# Substitutions in an antibody Fv against a GIY-YIG domain protein

An arginine stands among glutamates on a helix of the target, a bacterial GIY-YIG domain-containing protein. The site around it takes in a strand and several loops. The binder is an antibody Fv, numbered sequentially along each chain. All structures and binding outcomes here are computed, not measured.

Target: MTWFIYLAKGKDKSLYTGITTNIKRREKEHNFDNKLGSKSLRAKRPVKIVYSELYNNQSEAREREIEIKSWKRKYKLKLIEGNNGFTRKFSSENVPGP

Starting Fv: VH: EVQLVESGGGLVQPGGSLRLSCAASGFTLSNSFAHWVRQSPGKGLEWVARIDVIGPITRYADSVKGRFTISADTSKNTAYLQMNSLRAEDTAIYYCSRQDRQEPLGFDYWGQGTLVTVSS VL: DIQMTQSPILLSASVGDRVTITCRASQDISNGLAWYQQRTNGSPRLLIYSASNLESGVPSRFSGSRSGTDFTLTISSLQPEDEADYYCQQINLRTATFGAGTKVEIK

Co-folded model of the target and the binder:
Amino acid sequence: MTWFIYLAKGKDKSLYTGITTNIKRREKEHNFDNKLGSKSLRAKRPVKIVYSELYNNQSEAREREIEIKSWKRKYKLKLIEGNNGFTRKFSSENVPGP
Amino acid sequence: EVQLVESGGGLVQPGGSLRLSCAASGFTLSNSFAHWVRQSPGKGLEWVARIDVIGPITRYADSVKGRFTISADTSKNTAYLQMNSLRAEDTAIYYCSRQDRQEPLGFDYWGQGTLVTVSS
Amino acid sequence: DIQMTQSPILLSASVGDRVTITCRASQDISNGLAWYQQRTNGSPRLLIYSASNLESGVPSRFSGSRSGTDFTLTISSLQPEDEADYYCQQINLRTATFGAGTKVEIK
């Protein structure tokens, strides 16, 4: 099962790092679902996922999430500036499966 | 078109140093992880080092730790491998390869390689 | 450290034959395996990523599969241009380990 690490941006431009199996579902959860969405992002709606990386499994996505969470904001912004789109080979709507 | 061109290989004595360069074109190096992979007789392909250029995180094979340093210069769109304390077993063709940052599922582009020969 | 055991070391086959190369990981690596082709005097070329996904521009006679820690590269009908060395590769955030390689010869 494939996993994404992502950066989400709130309306106040704060950055949130997370993992998910589905980028579009997770973005909707952060914006509209007070149970499944992040409590830290509620006051910062609308929330947009602005960067992602795709991994083969949850363990690698989690390891990468920990790496990126430790970065200063300027490095997270460099990730976003380098590529503002989701992955072109795999999207949340077209993720290849077994 | 995406290209990777290695340079800086040559003949060097044991204990010597070389610096390899990997010039990238057709993509911005900051959108990738960069790798060095070497190939010597009897070993096939051997991964050497990896760099995440943005948050610069480096990783090394145990066989080169402490002797080799991978780096990158985004203004020149170039990755480097500084090789110190060279040994005969470091003799190989050194390839530079790319792994897409957002889909790092394989090494999708490779250079032509540059030969490093370490002999007395 | 993850070890990748690749077999056979040498495979000799005729044009049109179905060819199978096997790679075993020493521990669970999920789908974190790629296959590469390297022709004589050439650079490695990515064939398969995530165990079973065909890289763009690679002929459809190539396919990959996984059963637990056993991975297989299959060439459904060997062509003359498929004469090459083939390598499996485990990839994770820390390392990238290659198998020892399989030489495929046309007889």

Each design is compared with the reference, the best design so far, beginning with the starting Fv. Binder residues are labelled heavy or light.

## Heavy p.Ile54Thr/p.Pro104Leu

In predicted binding, this design falls far short of the reference. There, heavy Ile54 in CDR-H2 rests against target Lys78 and Leu79, and heavy Pro104 in CDR-H3 against target Tyr55. The variant cannot be placed reliably, so its contacts offer no explanation.

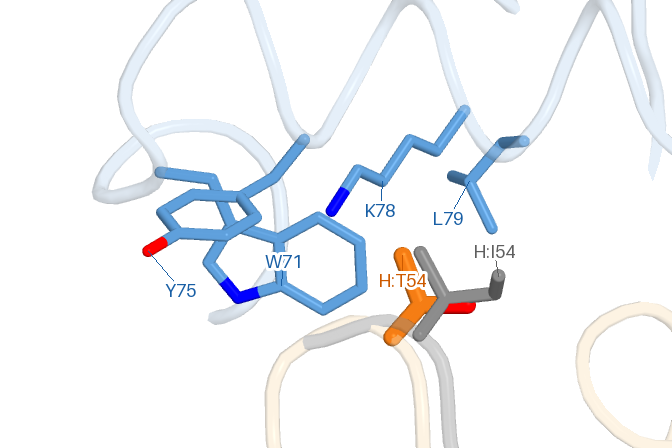
Heavy p.Ile54Thr, with the old side chain gray, the new one orange, and target Trp71, Tyr75, Lys78 and Leu79 blue. Throughout, dashed lines are the polar contacts of just the one model drawn; the description keeps to bonds found in a majority of the models.

## Light p.Ser30Lys/p.Tyr49Asp

These substitutions seem to hurt modelled binding. Light Ser30 in CDR-L1 sits against target Asn57, which lysine only grazes. Framework light Tyr49 covers target Lys89 and Phe90, whereas aspartate finds no lasting partner. CDR-H3 also loses contacts, so reduced packing may explain the decline.

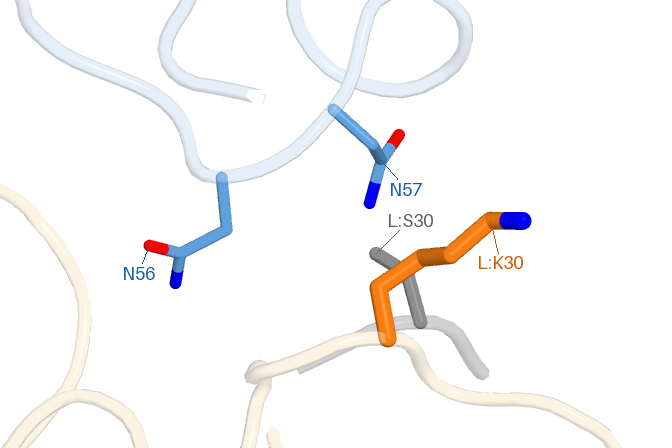
Light p.Ser30Lys beside target Asn56 and Asn57.

## Heavy p.Asn31Ser/p.Ile54Pro

Predicted binding worsens greatly. Heavy Asn31 in CDR-H1 only skims the target, while heavy Ile54 meets target Lys78 and Leu79. The variant has no dependable pose. Both designs replacing this isoleucine fare badly, suggesting that its hydrophobic bulk matters, though neither isolates it.

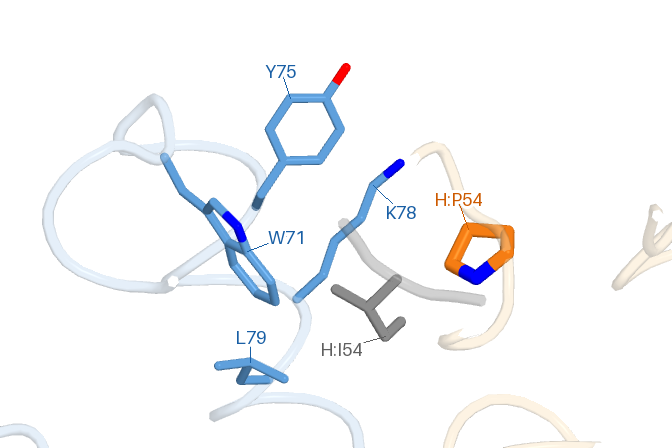
Heavy p.Ile54Pro, laid onto the reference pose, near target Lys78 and Leu79.

## Heavy p.Glu103Ser / light p.Ile91Gly

Judged against the reference, this design's computed hold is firmer. Heavy Glu103 in CDR-H3 hydrogen-bonds to the target loop from Thr87 to Phe90; serine merely brushes target Leu54 and Arg88. Light Gly91 in CDR-L3 drops a faint contact with target Glu60.

Elsewhere, heavy Arg50 gains a salt bridge to target Glu67, and light Ile29 and Ser30 gain hydrogen bonds to target Asn57 and Met1, respectively. Smaller side chains may let the Fv settle better. Both substitutions carry forward.

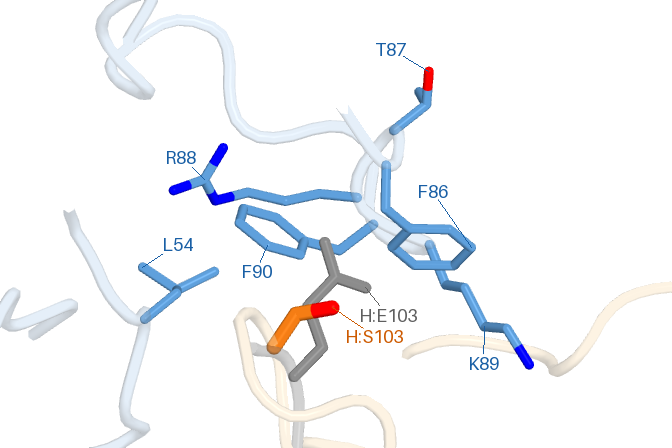
Heavy p.Glu103Ser beside target Leu54 and Phe86 through Phe90.

## Heavy p.Asp100Tyr / light p.Ser52Asn

With these substitutions, predicted affinity is preserved. Heavy position 100 in CDR-H3 trades a glancing contact with target Phe86 for one with Arg88. Light position 52 in CDR-L2 stays unengaged. Both appear peripheral here, and the reference stands.

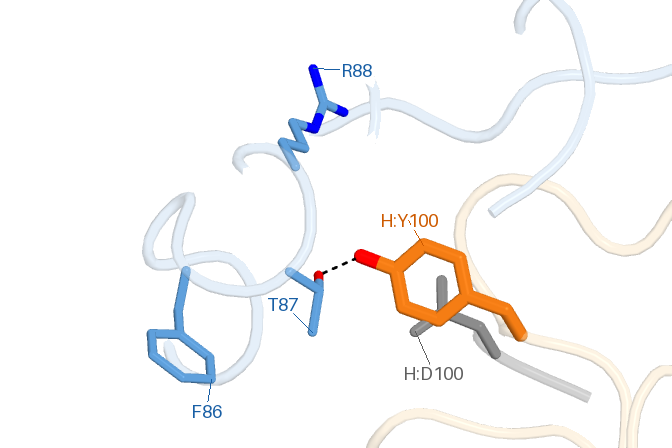
Heavy p.Asp100Tyr near target Phe86, Thr87 and Arg88.

## Heavy p.Gln102Asn/p.Leu105Ser

This CDR-H3 variant is expected to bind far less tightly. Heavy Asn102 keeps glutamine's hydrogen bonds to the backbone of target Ser52 and Leu54 but loses its packing against Tyr51. Heavy Ser105 gives up leucine's contacts with target Leu54, Tyr55 and Phe90. Hydrogen bonds to the strand apparently cannot make up for lost nonpolar contact.

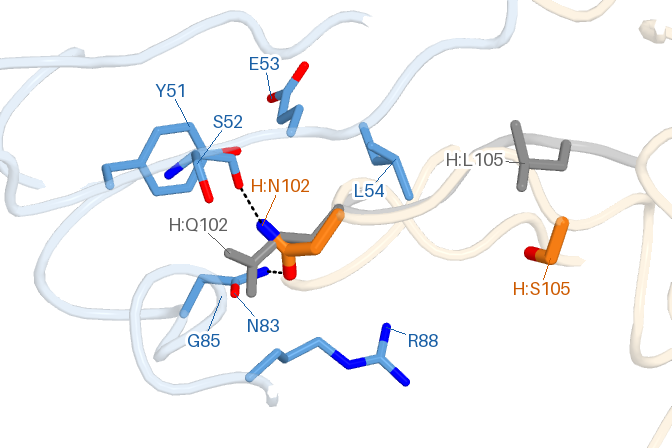
Heavy p.Gln102Asn/p.Leu105Ser along target Tyr51 through Leu54.

## Heavy p.Leu105Phe / light p.Glu55Gln

This design underperforms the reference in modelled binding. Heavy Phe105 retains target Leu54 and Tyr55 but exchanges Phe90 for Asn56. Framework light Gln55 loses glutamate's salt bridge to target Lys89, and light Ile29 loses its hydrogen bond. Either the ring's bulk or the missing charge could contribute.

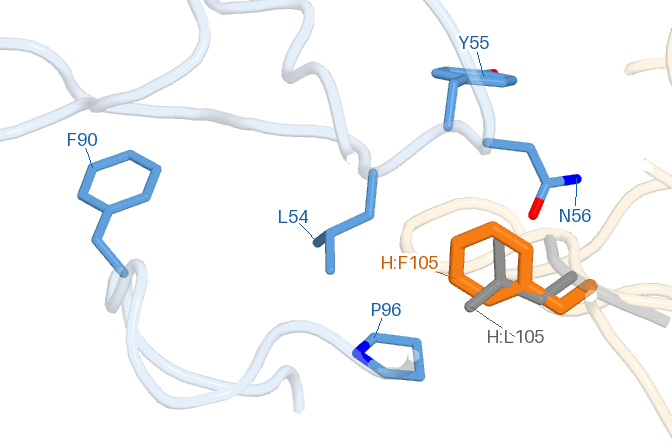
Heavy p.Leu105Phe among target Leu54, Tyr55, Asn56 and Phe90.

## Heavy p.Asp108Trp / light p.Gly32Asn

The pair seems to hurt predicted binding severely. Heavy Asp108 in CDR-H3 has no stable target partner, and light Gly32 in CDR-L1 just reaches target Asn56. No trustworthy pose emerges for the variant. Crowding or altered loop shape is possible, but these sparse contacts do not explain the loss.

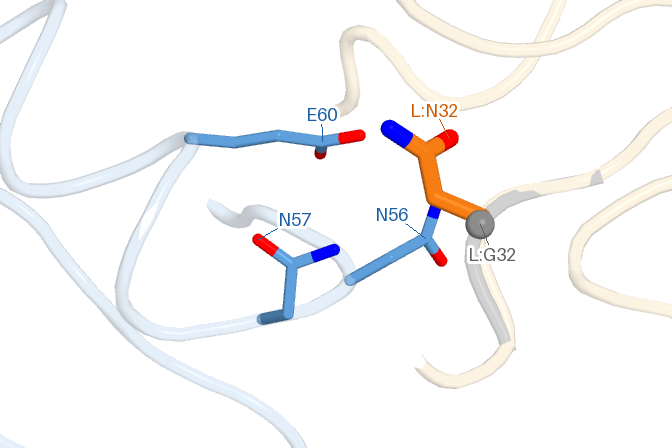
Light p.Gly32Asn, laid onto the reference pose, near target Asn56, Asn57 and Glu60.

## Heavy p.Pro104Phe / light p.Arg94Asn

Computed binding worsens sharply. In the reference, heavy Pro104 lies against target Tyr55, and light Arg94 in CDR-L3 grazes target Glu63. The variant's placement is uncertain. Phenylalanine may be too large, and asparagine removes a charge suited to the acidic helix, but the effects cannot be separated.

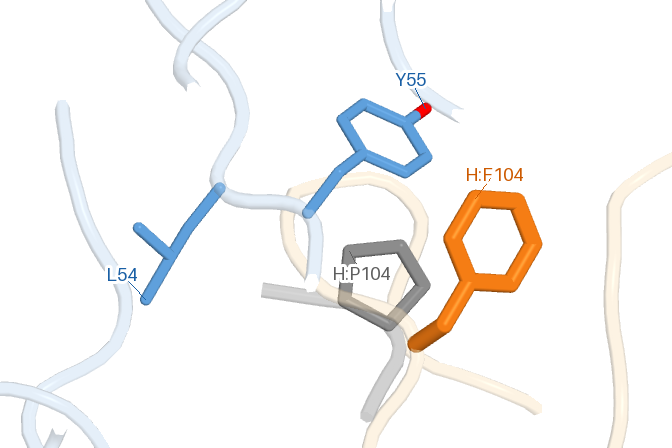
Heavy p.Pro104Phe beside target Leu54 and Tyr55.

## Heavy p.Asp100Ser/p.Leu105Trp

Against the reference, the modelled hold is looser. Heavy Ser100 loses a marginal contact with target Phe86, while heavy Trp105 keeps target Leu54 and Tyr55 but not Phe90. The pose shifts: CDR-H2 gains target Trp71 and Tyr75, while heavy Gln102 lets go of target Tyr51 and Ser52. The large indole may push CDR-H3 out of position.

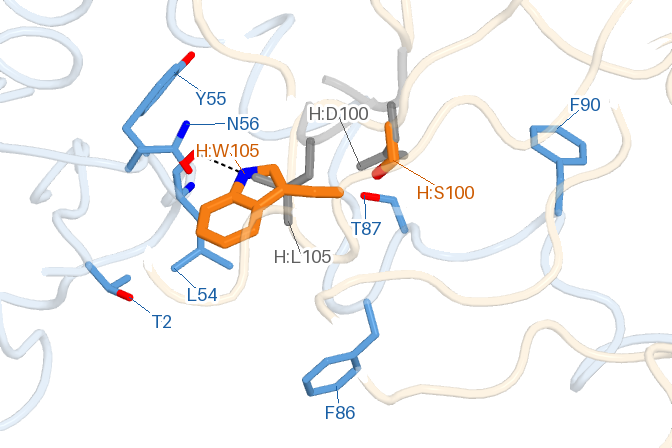
Heavy p.Asp100Ser/p.Leu105Trp with target Leu54, Tyr55, Phe86 and Phe90.

## Heavy p.Arg101Leu/p.Gln102Gly

With this CDR-H3 pair, predicted affinity drops steeply. Heavy Leu101 removes a positive charge near target Arg64 but makes only faint contacts. Heavy Gly102 loses glutamine's packing and its hydrogen bonds to the target strand. Losing that anchor probably outweighs any relief from repulsion.

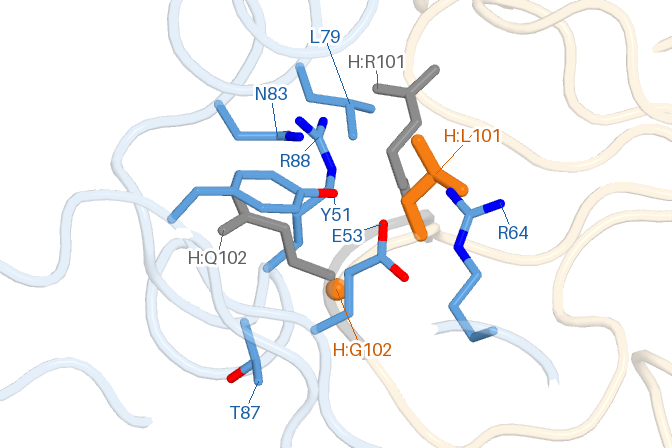
Heavy p.Arg101Leu/p.Gln102Gly near target Tyr51, Glu53 and Arg64.

## Heavy p.Asn31Gln/p.Phe33His

This CDR-H1 variant is predicted to bind more tightly than the reference. Heavy Gln31 sheds slight contacts with target Gly82 and Asn84, and heavy His33 only brushes target Arg64, where phenylalanine packs. A smaller, polar ring may suit this charged neighbourhood, though the contacts do not account for the gain. Both substitutions carry forward.

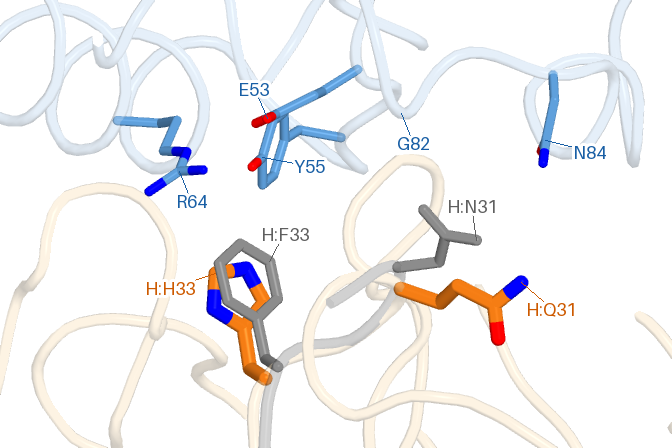
Heavy p.Asn31Gln/p.Phe33His with target Arg64, Gly82 and Asn84.

## Light p.Ser30Asp/p.Glu55Gln

These substitutions seem to help computed binding. Light Asp30 keeps the hydrogen bond to target Met1's backbone and adds packing against Asn57; its charge may suit the nearby amino terminus. Light Glu55 by now only grazes target Lys89, and glutamine grazes Pro98 instead.

Heavy Asp100 also gains a salt bridge to target Arg88, heavy Ser103 a hydrogen bond to target Gly97, and heavy Leu105 contact with target Pro98. Light p.Glu55Gln also appears in an earlier losing pair, so its own contribution is unclear. Both substitutions join the reference.

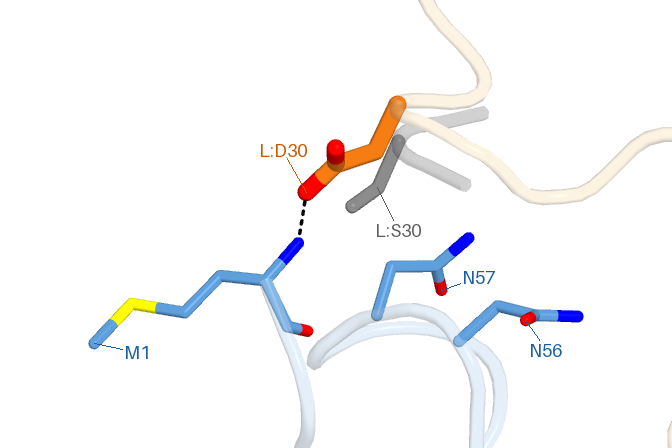
Light p.Ser30Asp beside target Met1, Asn56 and Asn57.

## Heavy p.Thr28Ile/p.Leu105Ile

In predicted binding, this design underperforms the reference. Heavy position 28 in CDR-H1 engages nothing before or after. Heavy Ile105 loses leucine's contacts with target Leu54, Tyr55 and Pro98, and heavy Ser103 loses its hydrogen bond. Isoleucine branches closer to the backbone, suggesting that shape matters as well as hydrophobicity.

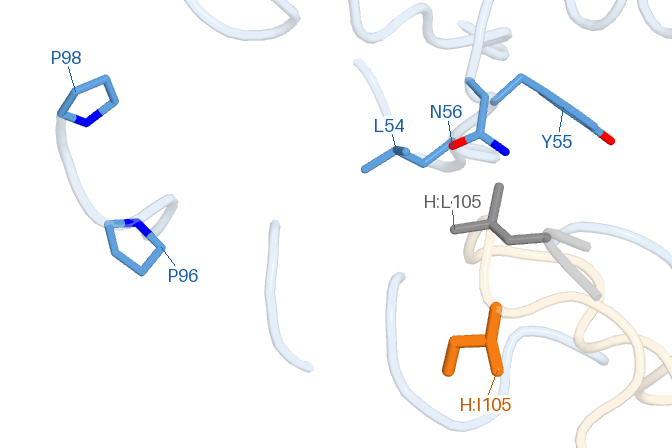
Heavy p.Leu105Ile near target Leu54, Tyr55 and Pro98.

## Heavy p.Ile57Gln / light p.Leu93Gly

Modelled binding holds. Heavy Gln57 in CDR-H2 still lies against target Glu67 and replaces packing on Trp71 with a hydrogen bond. Light Gly93 in CDR-L3 surrenders leucine's contacts with target Tyr55 and Arg64. The effects may both be small or may cancel. The reference is unchanged.

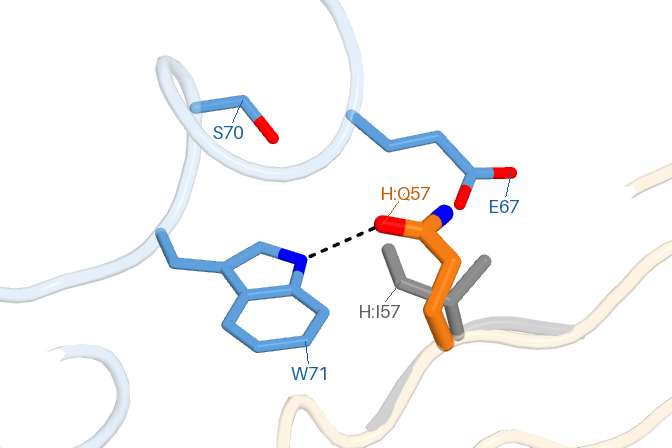
Heavy p.Ile57Gln beside target Glu67, Ser70 and Trp71.

## Heavy p.Pro104Ala/p.Leu105Asp

Compared with the reference, the predicted hold is far looser. Heavy Ala104 keeps target Tyr55 and adds Leu54, but heavy Asp105 trades leucine's packing for a hydrogen bond to target Asn56. Heavy Arg50 also loses its salt bridge to target Glu67. Placing a charge at a hydrophobic patch is a plausible cause.

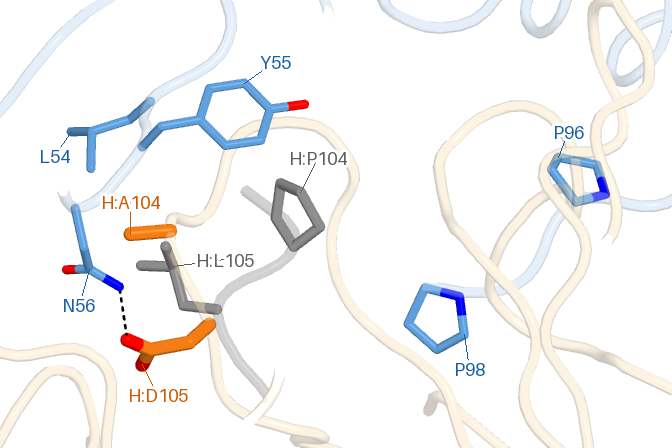
Heavy p.Pro104Ala/p.Leu105Asp with target Leu54, Tyr55, Asn56 and Pro98.

## The resulting Fv

The best design combines heavy p.Asn31Gln/p.Phe33His/p.Glu103Ser with light p.Ser30Asp/p.Glu55Gln/p.Ile91Gly. It is predicted to bind far better than the starting Fv, through a confidently modelled interface.

Final Fv: VH: EVQLVESGGGLVQPGGSLRLSCAASGFTLSQSHAHWVRQSPGKGLEWVARIDVIGPITRYADSVKGRFTISADTSKNTAYLQMNSLRAEDTAIYYCSRQDRQSPLGFDYWGQGTLVTVSS VL: DIQMTQSPILLSASVGDRVTITCRASQDIDNGLAWYQQRTNGSPRLLIYSASNLQSGVPSRFSGSRSGTDFTLTISSLQPEDEADYYCQQGNLRTATFGAGTKVEIK

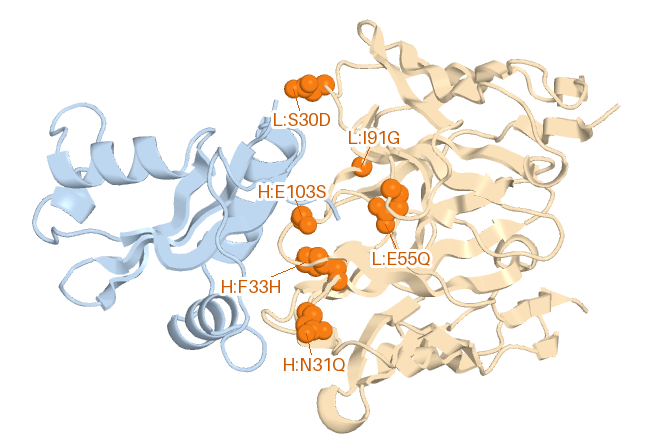
The final complex, with the target pale blue, the binder pale orange and the changed side chains as orange spheres.

## What the predictions favor

The predictions favor a CDR-H3 fitted to the target strand, although paired substitutions make each positional preference an inference. Heavy Gln102 supplies hydrogen bonds and the reach to target Tyr51, compact heavy Pro104 meets target Tyr55, and heavy Leu105 covers target Leu54, Tyr55 and Pro98.

Around this core, hydrophobic heavy Ile54 lies against target Trp71, Lys78 and Leu79. Complementary charges pair heavy Asp52 with target Arg64, heavy Arg50 and Arg59 with target Glu67, heavy Asp100 with target Arg88, and light Arg94 with target Glu63. Gains accompany small residues at heavy 103 and light 91, glutamine and histidine at heavy 31 and 33, and aspartate and glutamine at light 30 and 55.

The models argue against shortening heavy Gln102, enlarging heavy Pro104 or replacing heavy Ile54 with threonine or proline. Most consistently, they favor keeping heavy Leu105: every design with a polar, charged, aromatic or differently branched replacement is predicted to bind less well.